The target is a YbaK/aminoacyl-tRNA synthetase-associated domain-containing protein from Intestinibaculum porci.

Target sequence: MTKEEVLQTLETLGITYTKVDHEAIETMDGLDKVEKQLNHRVAKNLFLTNRQKTRFYLLLTVGDKKFKTKELSHQINSARLSFGSGEDMERLLGCHPGSASILGLLNDQEGKVQLLIDEDLLQDDYICAHPCFNTSTLKMKKDDVITIFLPYVKHDYIAVKLIGE

Starting nanobody, numbered sequentially along the chain: QVQLQESGGGLVQPGGSLRLSCAASGSLSGFVMVGWYRQAPGKQRELVAAIYFNGIIKYADSVKGRFTISRDNAKNTVYLQMNSLKPEDTAVYYCTALRPGKFGAYWGQGTQVTVSS

Modelled complex:
Amino acid sequence: MTKEEVLQTLETLGITYTKVDHEAIETMDGLDKVEKQLNHRVAKNLFLTNRQKTRFYLLLTVGDKKFKTKELSHQINSARLSFGSGEDMERLLGCHPGSASILGLLNDQEGKVQLLIDEDLLQDDYICAHPCFNTSTLKMKKDDVITIFLPYVKHDYIAVKLIGE
Amino acid sequence: QVQLQESGGGLVQPGGSLRLSCAASGSLSGFVMVGWYRQAPGKQRELVAAIYFNGIIKYADSVKGRFTISRDNAKNTVYLQMNSLKPEDTAVYYCTALRPGKFGAYWGQGTQVTVSS
């Protein structure tokens, strides 16, 4: 899946976006620069799996929370969760390493990945995420992502409340 | 394999009206979006209006209040009523329909709308 295919899909769906092109974000300074340009926080996207590797999840959460897999596992009635492999992420979401994204659900035609969204992000007017390539970041209206993009890719989400001590 | 055919384009004076139709060769019931795009010479293609399966309707700001999108599921047809036309509305108008999934977009051949005195 190419960046252009992702962008063309958003445009065909009538989802407007602001795009910032940048080098791969590997530092807090690089992330801060992108967030300043977009005037919005960039969601942390975590690709997760159960012990048996039979269920996969994509969690969108606030970047400054300490993620605790036990907290999440209890809310979704799942066995202990762990981070999924880069190989499984690329296979299921079509995302390059370091570029996990809600937009990768476009590649999950069999519905293998369950989307989880931190309820704090659901309060935002926008969602900022990569187009499955970590050299660009998009700012999209949250309502467009939830009410247009997700139905297009045949995914629902589960809202989660993460304290993140 | 759905084919889309636009009709109803033509030459019209400023302030006039046109009604575009988009006939589908099959059912549109499995599509998440049907809509209209336009492209003027030398410009990028832009969304004009869309109806989503969940009942949401979107319009470009430039056409709000003047254009109305509608659909007739029994006839597998999408309409664009264009009122108070301006020279800036001159473009080729394309019908589109999107099925769920990575490569679900269908496009018509386009119909020319020209607004000129």

All structures and outcomes here are computed predictions, with no binding measurements behind them.

## Trial 1: N54L

The first substitution, N54L, replaced a CDR2 asparagine that hydrogen-bonded to the backbone of target T147. The variant ranked about level with the starting design, which was kept. Leucine found no lasting contact, and the binder's F53 stopped packing against target P151. The asparagine's bond apparently contributed little.

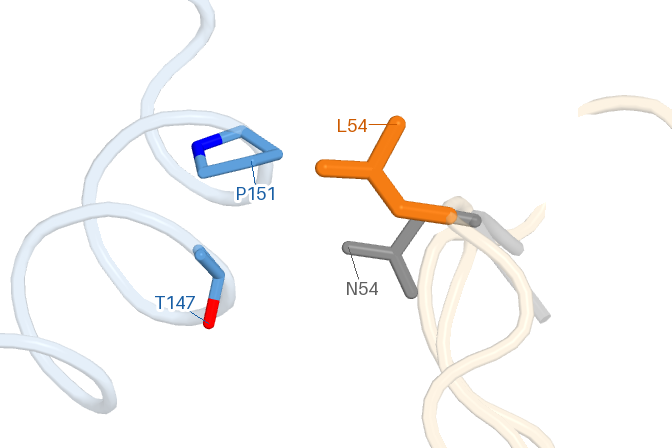
N54L near target T147 and P151, with the old side chain gray, the new one orange and target residues blue. Throughout, dashed lines are the polar contacts of just the one model drawn; the text counts only contacts that most of the models share.

## Trial 2: Y52Q

Y52Q changed a CDR2 tyrosine that lay against target L13 and I148 and hydrogen-bonded to the L13 backbone. This variant was expected to be a far weaker binder, and its placement on the target was uncertain. Glutamine can form hydrogen bonds, but it probably could not replace a broad ring covering two hydrophobic side chains.

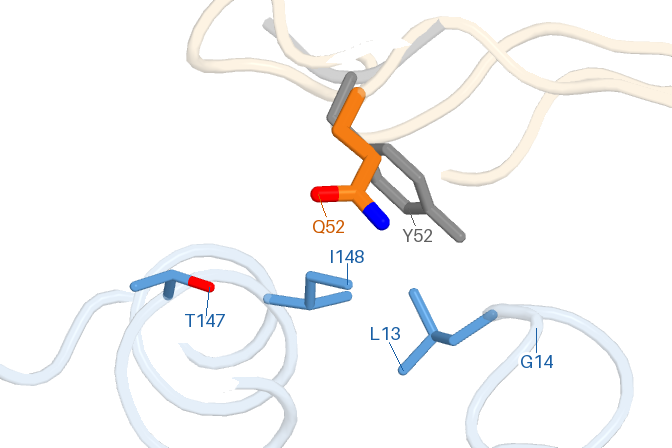
Y52Q laid onto the earlier pose, with target L13, T147 and I148.

## Trial 3: N54L, G101R, F103P, A105L

N54L returned alongside G101R, F103P and A105L in CDR3. Binder N54 had bonded to target T147, G101 had bonded through its backbone to target Y152, F103 had rested on target E5, and A105 had grazed target T12.

The combination came out far ahead in the prediction and became the best design so far. R101 kept a backbone bond to Y152, hydrogen-bonded to the target backbone at Q109 and V153, and packed against both residues and K154. L54 now lay on T147 and P151, L105 covered T12, and P103 only brushed the target. Binder Y37 lost its bond to E11 and its packing on T12. Arginine's reach and the added hydrophobic packing plausibly outweighed the losses, though no single substitution can be credited.

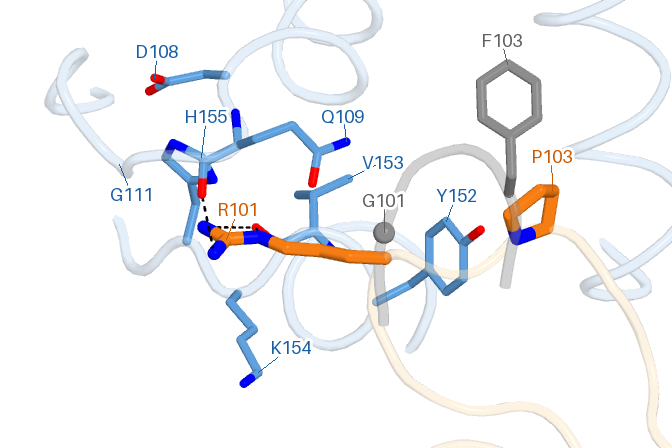
G101R and F103P with target Q109, Y152, V153 and K154.

## Trial 4: Y52V, K58G, R101W

Y52V removed the ring on target L13 and I148, while R101W replaced the arginine reaching target Q109 and V153. K58G removed a lysine that formed a salt bridge with target D144, bonded to the G14 backbone and touched I148.

Together they ranked far worse than the best design so far, with no reliable binding pose. Polar anchors had been stripped from several places at once, so the cost of each is unknown.

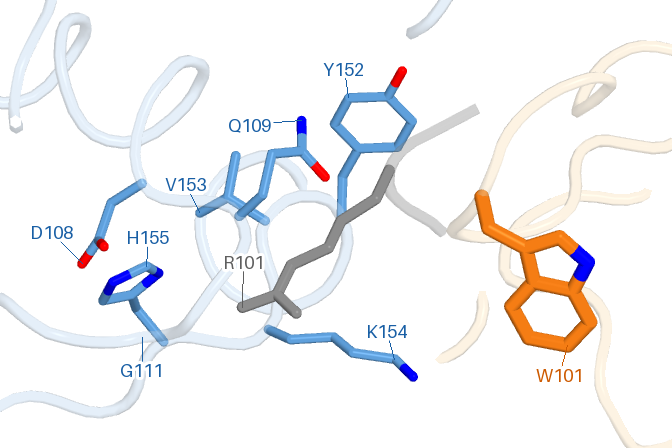
R101W laid onto the earlier pose, with target Q109, V153 and K154.

## Trial 5: M33W, F53S, L54V, L105Y

M33W in CDR1 and L105Y enlarged side chains resting on target L13 and T12, respectively. F53S and L54V shrank a residue skimming target P151 and one packed against T147 and P151.

The set was predicted to destabilize the complex severely, and no convincing pose emerged. Large rings may have crowded the target helix while the smaller residues left gaps.

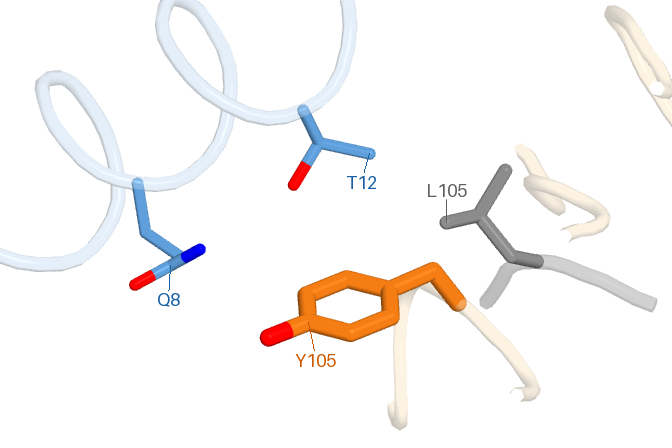
L105Y beside target Q8 and T12.

## Trial 6: L54Y, I56L, P100R

L54Y altered the leucine on target T147 and P151, I56L a residue just reaching T147, and P100R a CDR3 proline lying against target K154. The result fell far behind in the prediction.

Y54 kept only P151, while L56 packed on T147 and I148. R100 touched Y152 and K154 and bonded to the Y152 backbone, but brought its positive charge close to that of K154. Binder K58 lost its packing on I148, and R101 its packing on K154. Charge repulsion or a looser loop without proline could have contributed.

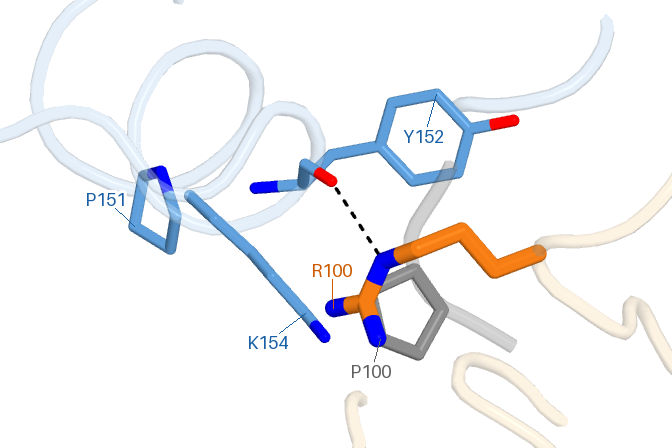
P100R with target P151, Y152 and K154.

## Trial 7: Y52M, R101V, K102V

Y52M replaced the tyrosine on target L13 and I148. R101V shortened the arginine reaching target Q109 and V153, and K102V changed a lysine whose backbone bonded to target Y152.

Predicted binding was much weaker, and the nanobody could not be placed with confidence. Neither methionine nor valine can reproduce the side-chain hydrogen bonds of Y52 and R101, which may explain the drop.

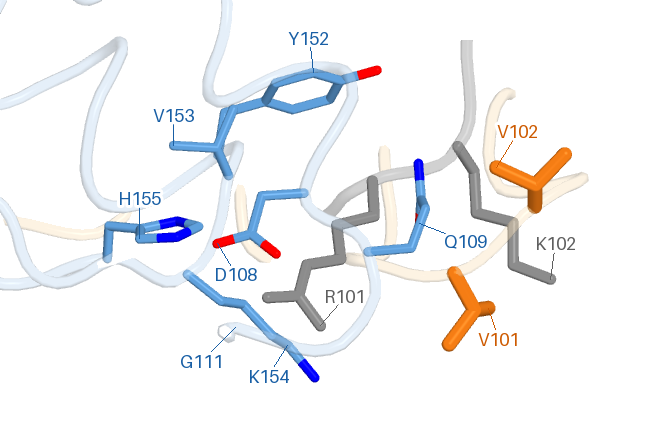
R101V and K102V laid onto the earlier pose, with target Q109, Y152 and V153.

## Trial 8: L98I, R101N, K102R

L98I reshaped a CDR3 leucine nestled among target T12, L13 and Y152. It came with R101N, at the contact with target Q109 and V153, and K102R, at a backbone bond to Y152. This design ranked worse.

I98 and R102 preserved their predecessors' contacts. N101 held the Y152 backbone bond and packed on V153 and K154, but lost Q109 entirely and the bond to V153. Binder I56 gained packing on T147 as L54 slipped off P151. Asparagine's shorter reach is a likely, though unisolated, cause.

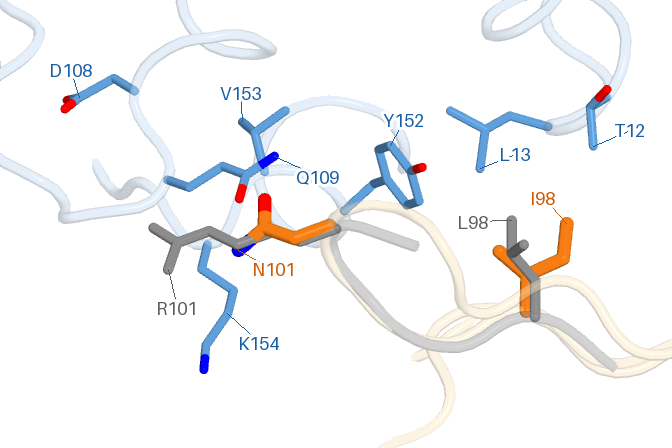
R101N and L98I with target T12, L13, Q109, Y152 and V153.

## Trial 9: Y52F, L54Y, R101K, K102L

Y52F removed the hydroxyl from the ring bonded to target L13, and R101K swapped the charged group reaching target Q109 and V153. L54Y and K102L changed residues contacting target T147 and P151, and the target's Y152, respectively.

The variant was expected to bind far more weakly and had no dependable pose. Keeping a ring at 52 and a charge at 101 was not enough in this combination, perhaps because their particular hydrogen bonds mattered.

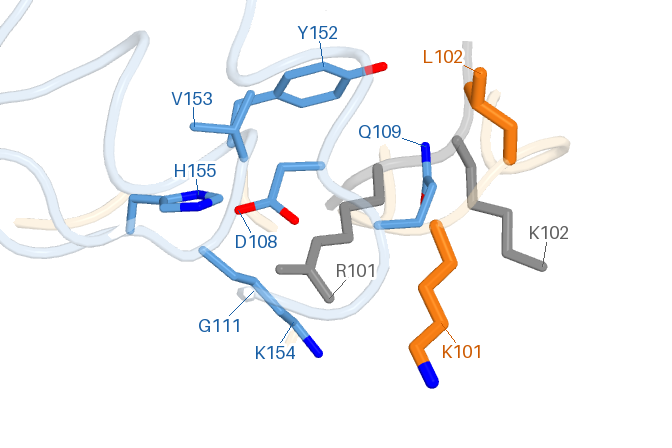
R101K and K102L laid onto the earlier pose, with target Q109, Y152 and V153.

## Trial 10: Y52M, L98I, R99K, L105V

Y52M again replaced the ring on target L13 and I148. L98I and L105V changed leucines that both touched target T12, and R99K altered a residue with only a glancing contact to target Y152.

These substitutions were predicted to destabilize the complex greatly, leaving its arrangement uncertain. Losing Y52 is the leading suspect, since that alone had been very costly in trial 2.

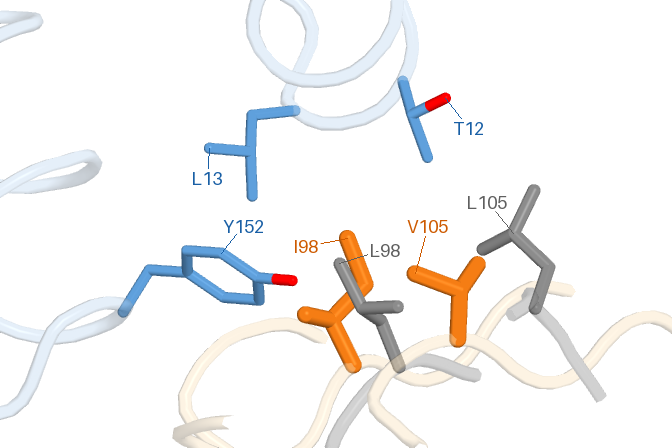
L98I and L105V with target T12, L13 and Y152.

## Trial 11: L98F, K102V, P103I

L98F put a ring where leucine met target T12, L13 and Y152. K102V changed the residue backbone-bonded to Y152, and P103I replaced a proline lightly touching T12 and Y152.

The design landed far behind in the prediction, without a trustworthy pose. Phenylalanine may have been too bulky, or the neighboring branched residues may have reshaped CDR3.

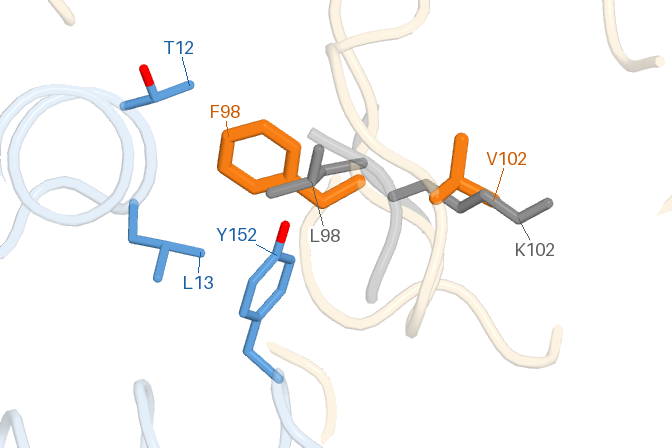
L98F and K102V with target T12, L13 and Y152.

## Trial 12: P100T

P100T alone replaced the proline against target K154. It ranked far worse, even though threonine packed on Y152 and K154 and hydrogen-bonded to K154. Binder K58 lost its packing on I148, but the contacts hardly explain so large a drop. As with P100R, removing proline may have cost the loop its shape.

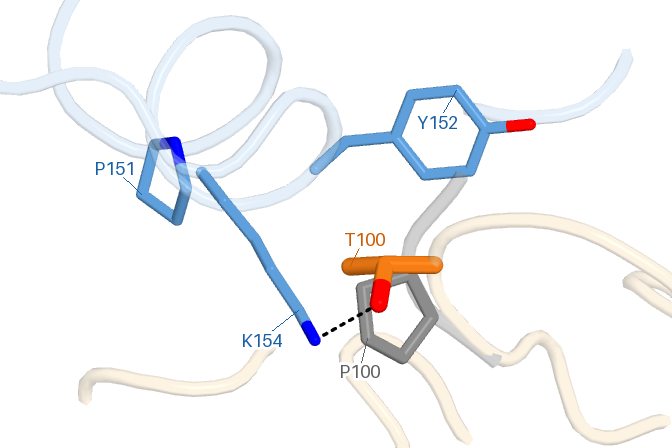
P100T with target P151, Y152 and K154.

## Trial 13: F53M

F53M exchanged a CDR2 ring that only skimmed target P151 for a flexible side chain. The variant was expected to be a stronger binder and became the best design so far. Methionine touched P151 just as lightly, so the contacts do not account for the gain.

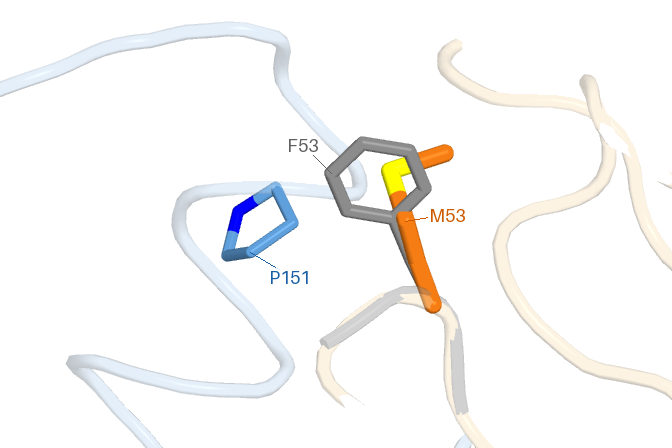
F53M beside target P151.

## Trial 14: V34L, I56T, G104N

V34L in CDR1 and G104N in CDR3 changed residues with no consistent target contact, while I56T changed one that grazed target T147. The trio came out ahead in the prediction and was carried forward.

T56 hydrogen-bonded to T147, while L34 and N104 still made no stable contact. A small polar side chain may suit the neighboring target threonine, although the other substitutions could have helped indirectly.

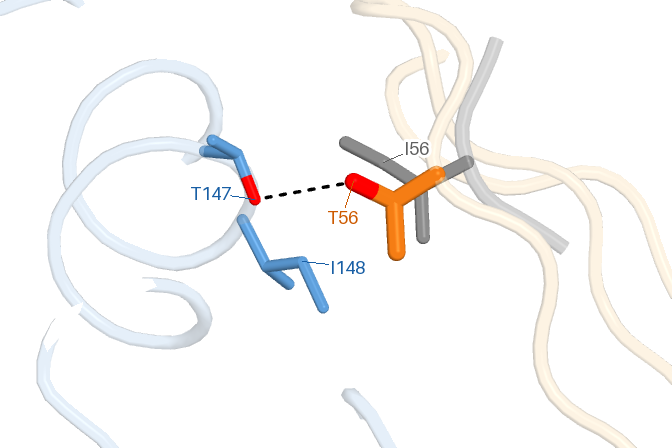
I56T with target T147 and I148.

## Trial 15: V32N, M33Q, N104P, L105I

V32N and M33Q made CDR1 more polar where valine had packed on target P151 and Y152, and methionine on target L13. N104P changed a residue without regular contacts, and L105I reshaped the one on target T12. Predicted binding weakened, so none was kept.

N32 bonded to the I148 backbone and retained Y152 but lost P151. Q33 traded L13 packing for a bond to the T12 backbone. I105 stayed on T12, and P104 made no lasting contact. Binder R101 exchanged its Q109 bond for backbone bonds to the target's L105, L106 and D108, while binder L98 came off T12 and L13. The new hydrogen bonds seemingly did not repay the lost hydrophobic packing.

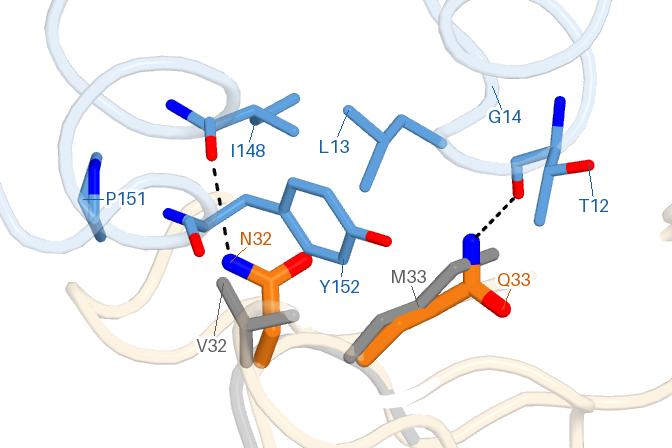
V32N and M33Q with target T12, L13, I148, P151 and Y152.

## What the target wants

The best design overall came from trial 14 and ranked far better than the start, with a confidently modelled interface. It carried V34L, F53M, N54L, I56T, G101R, F103P, G104N and A105L.

Final sequence: QVQLQESGGGLVQPGGSLRLSCAASGSLSGFVMLGWYRQAPGKQRELVAAIYMLGTIKYADSVKGRFTISRDNAKNTVYLQMNSLKPEDTAVYYCTALRPRKPNLYWGQGTQVTVSS

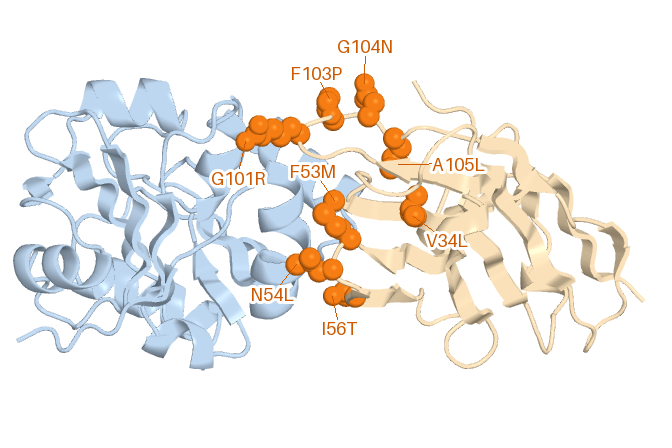
The final complex, with the target pale blue, the binder pale orange and side chains that differ from the start as orange spheres.

The predictions favor hydrophobic cover for target T12, L13, I148, P151 and Y152, supplied by binder V32, M33, L54, L98, L105 and especially Y52, whose side chain also bonds to the L13 backbone. Around this patch, they favor a long arginine at 101 reaching the target backbone at Q109 and V153, lysine at 58 pairing with D144, and threonine at 56 bonding to T147. In CDR3 they favor proline at 100, with the backbone of 101 and 102 bonded to target Y152. Methionine was preferred to phenylalanine at 53, for unclear reasons.

The clearest things to avoid are replacing Y52 or P100, since a single substitution at either was very costly. Evidence from combined substitutions also argues against shortening R101, putting bulky rings at 33, 54, 98 or 105, placing positive charge at 100 beside target K154, and trading CDR1's hydrophobic packing for hydrogen bonds.